Interviewer: The target is a YolD-like family protein from Bacillus: MLRDRGTIKWTAMMLPEHVARLKHDLAETKKTDKPIIDQQQTEEFESTIAYAMSVNKSLTFSVYNSGNINQLKGFTQYINYEKKMLHIKDLSHETHFIILDDIVGVSYD

The starting design is a 66-residue minibinder: DLFRLADELFERNADRLAERRDNLDSDEARQLFYNRAWAASVNFVFENGGPGDDEEDMAFLEAFMQ

Here is the predicted structure of the unmutated complex.
Amino acid sequence: MLRDRGTIKWTAMMLPEHVARLKHDLAETKKTDKPIIDQQQTEEFESTIAYAMSVNKSLTFSVYNSGNINQLKGFTQYINYEKKMLHIKDLSHETHFIILDDIVGVSYD
Amino acid sequence: DLFRLADELFERNADRLAERRDNLDSDEARQLFYNRAWAASVNFVFENGGPGDDEEDMAFLEAFMQ
Repeated sequence: MLRDRGTIKWTAMMLPEHVARLKHDLAETKKTDKPIIDQQQTEEFESTIAYAMSVNKSLTFSVYNSGNINQLKGFTQYINYEKKMLHIKDLSHETHFIILDDIVGVSYD
Repeated sequence: DLFRLADELFERNADRLAERRDNLDSDEARQLFYNRAWAASVNFVFENGGPGDDEEDMAFLEAFMQ
């Protein structure tokens, strides 16, 4: 099945931050398997995370967990490469530990 | 793979980076330094397809830290 319902209709509105929110909204309506993220998109997420770190800007992470996608907004403070884990401090200064492979979207606010 | 290779570059220079970071006088300055050092490591790996030789890593980091 072609996936044109989201791509063609959304072209004028498909900012990077809107892409992550769109994925989040879709998953909230369906309890489904983890979205497929290809290697190119993973590298784009990683580049976005690194750039946001360099300018001390928060990101909204879409994180897959057990059939659900949840959003976490915060600042990446440390990357544990051995565990492939990000340390993200949210706006309430609480630290979250998120596995990089569980990230299915990132966006700016 | 990008973060893994960037971490390899970052960790090769960890002692020199820590020395510079520890001379900073606030936790916010230390965090900003870490953020910029990490971003520079990622950018180097992205542009060059991997970490360079150990000899070249310091020149890269010195240019970033200016």

Where do they meet?

Designer: The binder's first two helices lie across a target helix carrying Glu46, Ala50 and Met53, and a strand carrying Gln77, Tyr78 and Ile79. All structures and binding effects here come from computation rather than measurement.

Interviewer: Val42, in the binder's second helix, rests on target Ala50. Would Val42Phe change binding?

Designer: Yes, it is predicted to bind far more strongly. The ring spans target Glu46, Ser47 and Ala50, probably covering surface that valine leaves bare. Elsewhere the binder gains contacts with target Tyr81 and Asn56, while its Asn35 loses a hydrogen bond to the target backbone. This mutant becomes the incumbent, the design that further mutations build on.

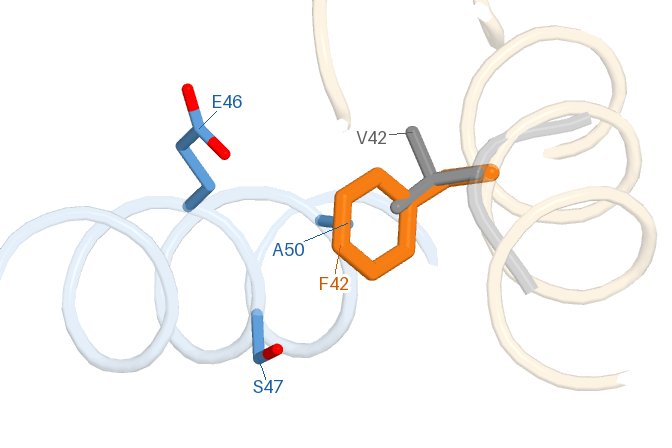
Val42Phe beside target Glu46, Ser47 and Ala50, with the old side chain gray, the new one orange and target residues blue. Throughout, dashed lines are the polar contacts of just the one model drawn; the text counts only contacts that most of the models share.

Interviewer: Binder Leu2 touches target Glu43 and Glu46, Tyr34 and Trp38 both meet target Met53 and Ile79, and Phe46 grazes target Ser47. What happens with Leu2Lys + Tyr34Leu + Trp38Met + Phe46Tyr?

Designer: Predicted binding gets much weaker, and no reliable arrangement emerges. Removing two interface rings is a plausible cause, but the four mutations can't be separated.

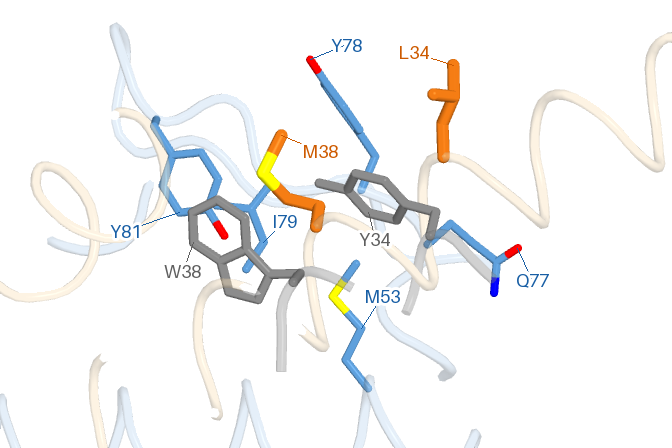
Trp38Met and Tyr34Leu near target Met53, Gln77, Tyr78 and Ile79.

Interviewer: Binder Asp1 hydrogen-bonds to target Tyr81 and sits near target Glu46. Would Asp1Ser be a step backward?

Designer: No, a predicted step forward. Serine hydrogen-bonds to target Glu46, so a short, neutral donor probably turns repulsion between two acids into attraction. This is the new incumbent.

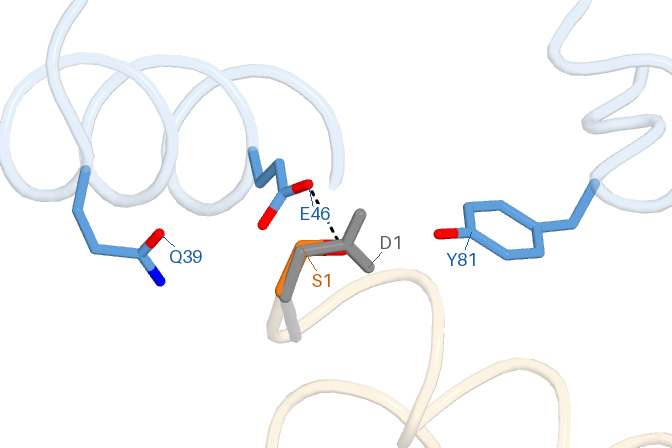
Asp1Ser with target Gln39, Glu46 and Tyr81.

Interviewer: Tyr34, in the binder's second helix, lies against target Met53, Gln77 and Tyr78 and hydrogen-bonds to the backbone of target Ile79. Does Tyr34Gly strengthen binding?

Designer: No, modelled binding gets far weaker. Glycine keeps no lasting contact. Losing both ring and hydroxyl is the likely cost, and glycine may also loosen the helix.

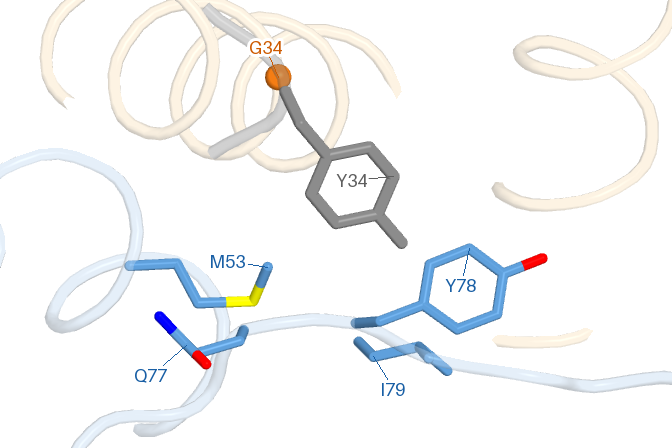
Tyr34Gly opposite target Met53, Gln77, Tyr78 and Ile79.

Interviewer: Binder Trp38 covers target Met53 and Ile79, while binder Gly50, Asp57 and Ala59 have no stable contacts. Is Trp38Phe + Gly50Ser + Asp57Phe + Ala59Glu worse than the incumbent?

Designer: Yes, it is predicted to be worse. Phe38 keeps both partners and contacts appear at target Thr76 and Ser54, but binder Tyr34 slips off target Met53 and Gln77. The smaller ring may support that tyrosine less well, though any of the four could contribute.

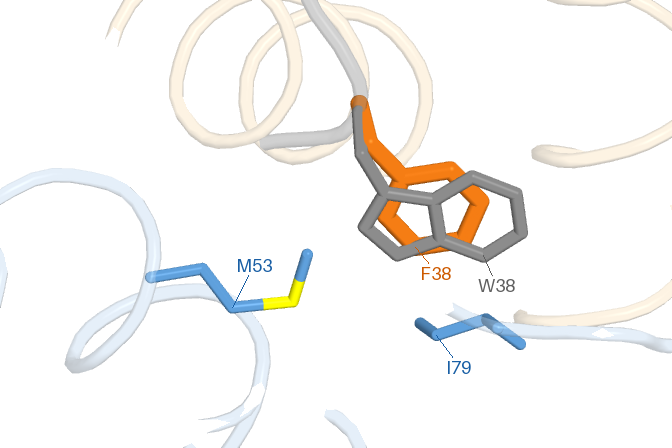
Trp38Phe against target Met53 and Ile79.

Interviewer: Binder Leu2 meets target Glu43 and Glu46, Arg4 leans on target Tyr81, Leu32 brushes target Asn56, and Tyr34 holds the target strand. Would Leu2Lys + Arg4Met + Leu32Phe + Tyr34Met bind more weakly or more strongly?

Designer: Much more weakly, by prediction, with no dependable placement. Methionine can't supply the tyrosine's hydrogen bond, which may be one cause among several.

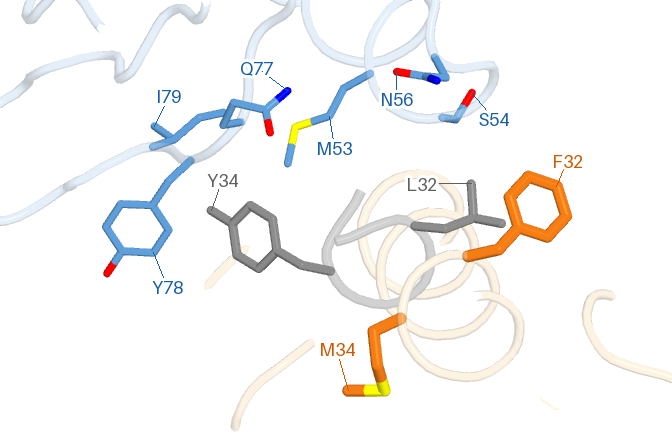
Tyr34Met and Leu32Phe near target Met53, Asn56, Tyr78 and Ile79.

Interviewer: Binder Ser1 bonds to target Glu46, and Phe3 nestles among target Ile49, Ile79 and Leu100. Binder Asp7 and Asn35 touch target Tyr81 and Met53, respectively. Would Ser1Val + Phe3Arg + Asp7Phe + Asn35Pro bind any differently?

Designer: Yes, far more weakly in the prediction, and its position is uncertain. A charge in a greasy pocket and a proline within a helix are both suspects.

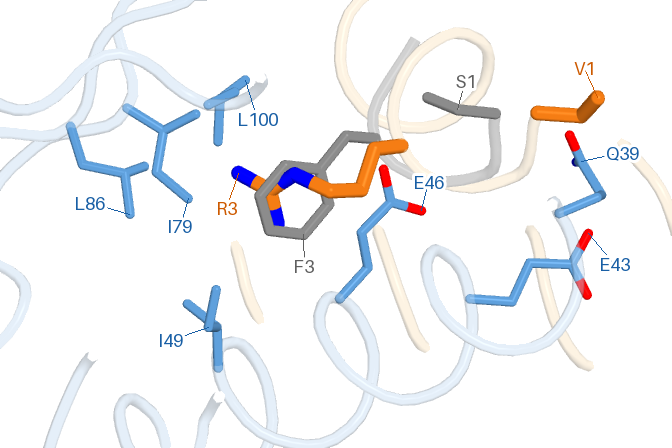
Phe3Arg and Ser1Val, overlaid on the incumbent's pose, near target Glu46, Ile49, Ile79 and Leu100.

Interviewer: Binder Leu32 only skims Asn56 in a target loop. What happens with Leu32Phe alone?

Designer: Computed binding gets far weaker, with no convincing complex. That faint contact doesn't explain so large a loss, though a rigid ring may fit poorly here.

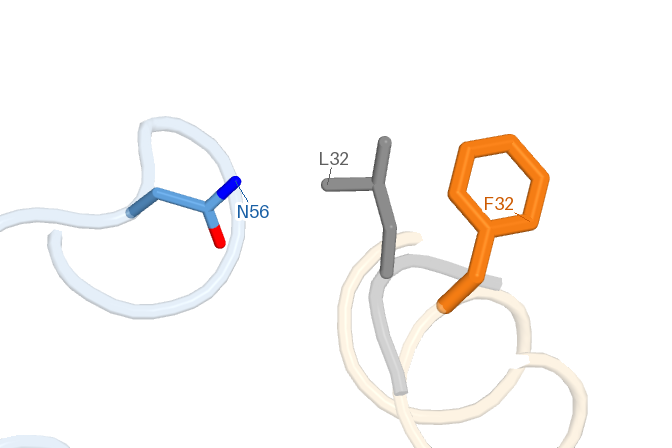
Leu32Phe, overlaid on the incumbent's pose, beside target Asn56.

Interviewer: Binder Tyr34 has its ring on target Met53, Gln77 and Tyr78 and its hydrogen bond to target Ile79. Would Tyr34Phe be a step backward?

Designer: Yes, predicted binding worsens greatly. Only the contact with target Tyr78 survives. Since phenylalanine lacks just the hydroxyl, the hydrogen bond probably holds the whole ring in place.

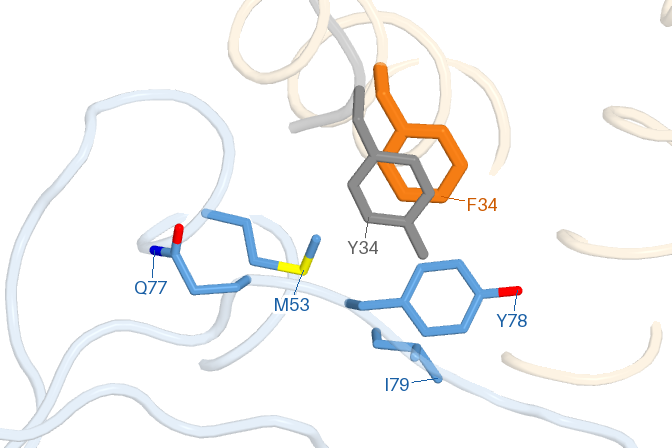
Tyr34Phe with target Met53, Gln77, Tyr78 and Ile79.

Interviewer: Gln31, in the binder's second helix, lies against target Gln77 and hydrogen-bonds to its backbone. Does Gln31Ile strengthen binding?

Designer: No, binding is expected to weaken. Isoleucine keeps the packing, but its side chain can't hydrogen-bond. A new bond from binder Asn35 to the backbone of target Thr76 apparently doesn't compensate.

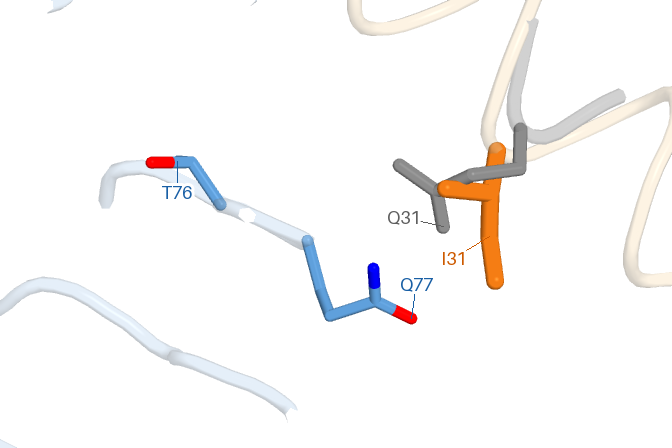
Gln31Ile beside target Thr76 and Gln77.

Interviewer: Further along that helix, binder Phe46 just reaches target Ser47. Is Phe46Arg worse than the incumbent?

Designer: No, they're predicted to be comparable. Arginine also only grazes target Ser47, suggesting that neither side chain contributes much in this setting. The incumbent stays.

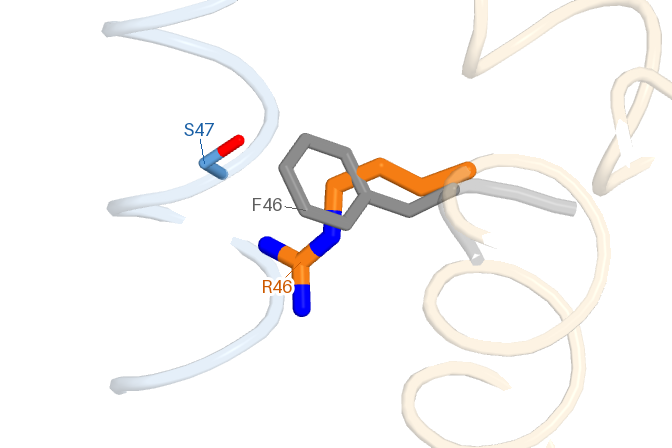
Phe46Arg next to target Ser47.

Interviewer: Binder Leu2, Asp7 and Leu32 touch target Glu43, Tyr81 and Asn56, respectively, and Phe42 spans target Glu46, Ser47 and Ala50. Would Leu2Phe + Asp7Asn + Leu32Phe + Phe42Asn be weaker or stronger?

Designer: Far weaker, the prediction says, with no trustworthy docking. Leu32Phe is damaging by itself, so this says little about the other three.

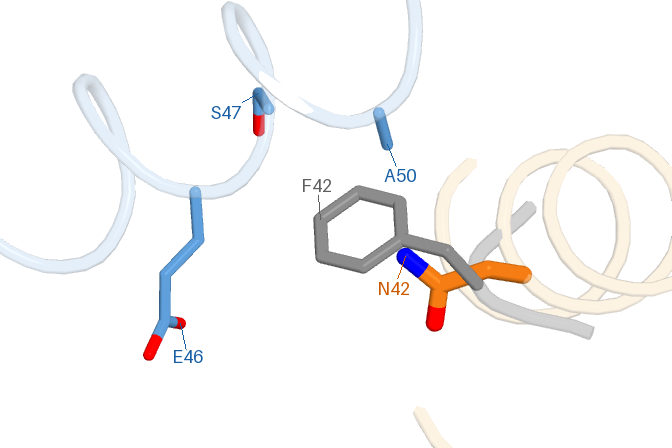
Phe42Asn, overlaid on the incumbent's pose, near target Glu46, Ser47 and Ala50.

Interviewer: Binder Ser1 and Gln31 bond to target Glu46 and Gln77, Arg4 touches target Tyr81, and Trp38 covers target Met53 and Ile79. Would Ser1Asn + Arg4Ile + Gln31Asp + Trp38Ile change binding?

Designer: Yes, modelled binding is much weaker, and the binder has no clear seat. Disturbed hydrogen bonds and the loss of tryptophan's broad face could each matter.

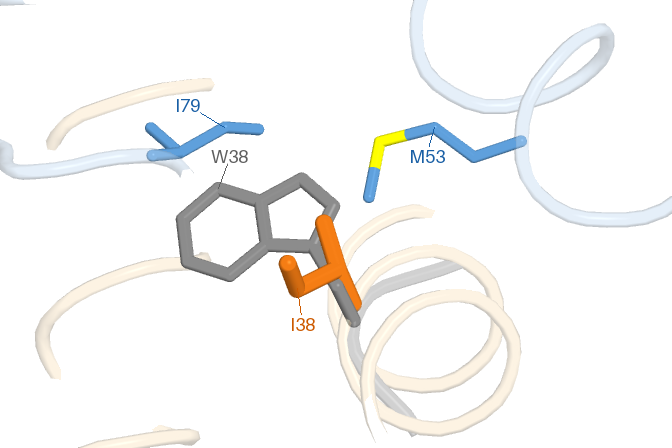
Trp38Ile, overlaid on the incumbent's pose, against target Met53 and Ile79.

Interviewer: Ser1, at the binder's tip, hydrogen-bonds to target Glu46. What happens with Ser1Gln?

Designer: Predicted binding gets weaker. Glutamine merely brushes target Glu46 and Tyr81. Neutrality seems insufficient, and serine's shorter reach probably places its donor better.

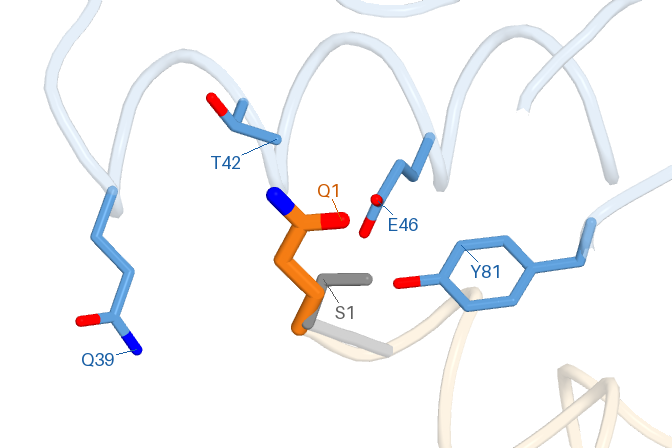
Ser1Gln among target Gln39, Thr42, Glu46 and Tyr81.

Interviewer: Binder Asn35, next to Tyr34, rests on target Met53. Would Asn35Thr be a step backward?

Designer: Yes, computed binding worsens sharply. Threonine keeps that contact, adds packing on target Gln77 and hydrogen-bonds to its backbone. However, binder Tyr34 loses target Met53 and Gln77, and Leu2 loses target Glu43. The branched side chain may shift the binder, costing more than it gains locally.

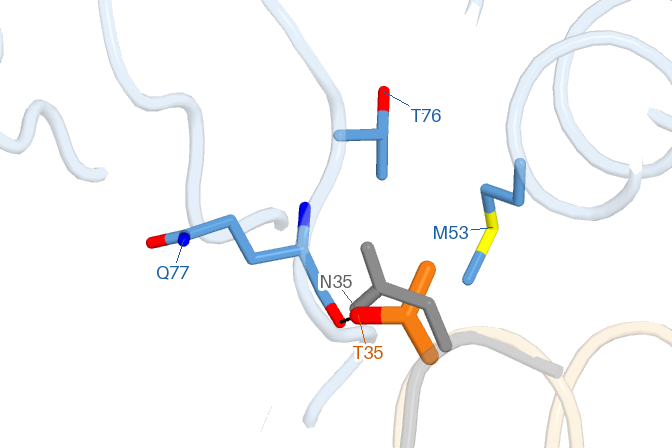
Asn35Thr, with the old binder overlaid on the new pose, near target Met53, Thr76 and Gln77.

Interviewer: Binder Leu32 has that light contact with target Asn56. Does Leu32Tyr strengthen binding?

Designer: No, expected binding gets far weaker, and the complex is poorly defined. Both rings tried here fare badly, which suggests a shape constraint that the contacts don't reveal.

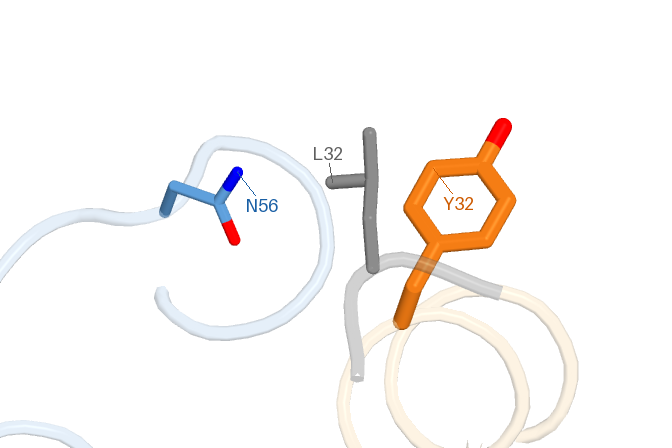
Leu32Tyr, overlaid on the incumbent's pose, beside target Asn56.

Interviewer: Binder Phe42 covers target Glu46, Ser47 and Ala50, Phe46 grazes target Ser47, and binder Asn43 and Asp57 lack steady contacts. Is Phe42Val + Asn43Phe + Phe46Arg + Asp57Phe worse than the incumbent?

Designer: No, it's predicted to be better, and it takes over. Val42 touches only target Ala50, but Phe43 lies on target Ala50 and Tyr51, and Arg46 now hydrogen-bonds to target Ser47. In the binder's third helix, Phe57 makes no lasting contact, while Phe64 reaches target Ser54. The ring at 43 may replace the coverage lost at 42, though no single mutation can take the credit.

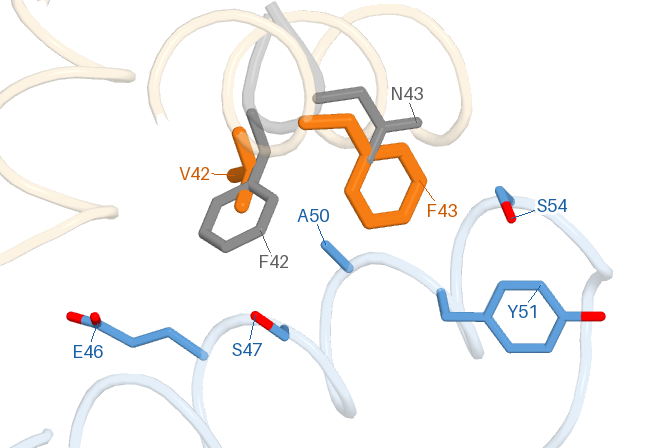
Phe42Val and Asn43Phe along target Glu46, Ser47, Ala50, Tyr51 and Ser54.

Interviewer: Binder Ala39 now sits against target Ala50 and Ser54. Would Ala39Asn bind more weakly or more strongly?

Designer: Much more weakly, according to the prediction, with no settled binding mode. The helices probably approach too closely here for a larger, polar side chain.

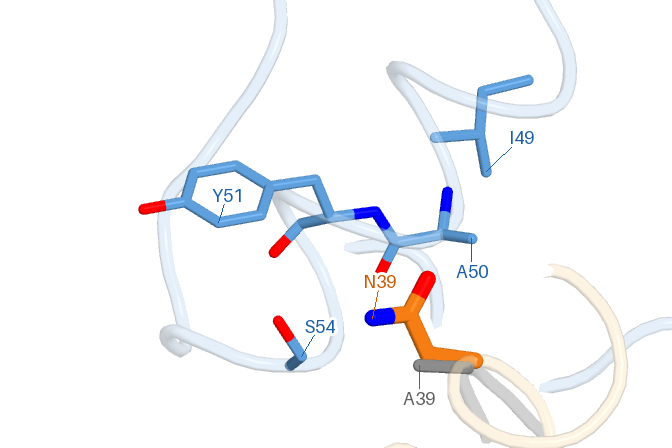
Ala39Asn, overlaid on the incumbent's pose, near target Ile49, Ala50, Tyr51 and Ser54.

Interviewer: Which design is best overall?

Designer: The one carrying Asp1Ser + Asn43Phe + Phe46Arg + Asp57Phe, predicted to bind far better than the start: SLFRLADELFERNADRLAERRDNLDSDEARQLFYNRAWAASVFFVRENGGPGDDEEFMAFLEAFMQ

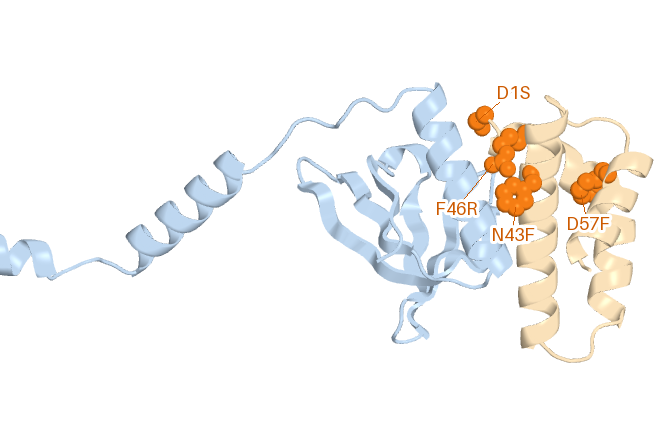
The whole final complex, with the target pale blue, the binder pale orange and side chains that differ from the start as orange spheres.

Interviewer: What does this target want from a binder?

Designer: The predictions favor hydrogen bonds to the target strand's backbone, from binder Gln31 and especially Tyr34. They favor a short, neutral donor at binder position 1, facing target Glu46, and an aromatic ring near target Ala50, either at 42 or, in the best combination, at 43 alongside Arg46. The best design also keeps Phe3 in the hydrophobic pocket and Trp38 over target Met53 and Ile79, though neither is varied alone.

They argue against an acid or a longer glutamine at binder position 1, aromatic rings at 32, threonine at 35 and losing the hydroxyl at 34. At 39, where the helices meet, they favor a small alanine over a bulkier, polar asparagine.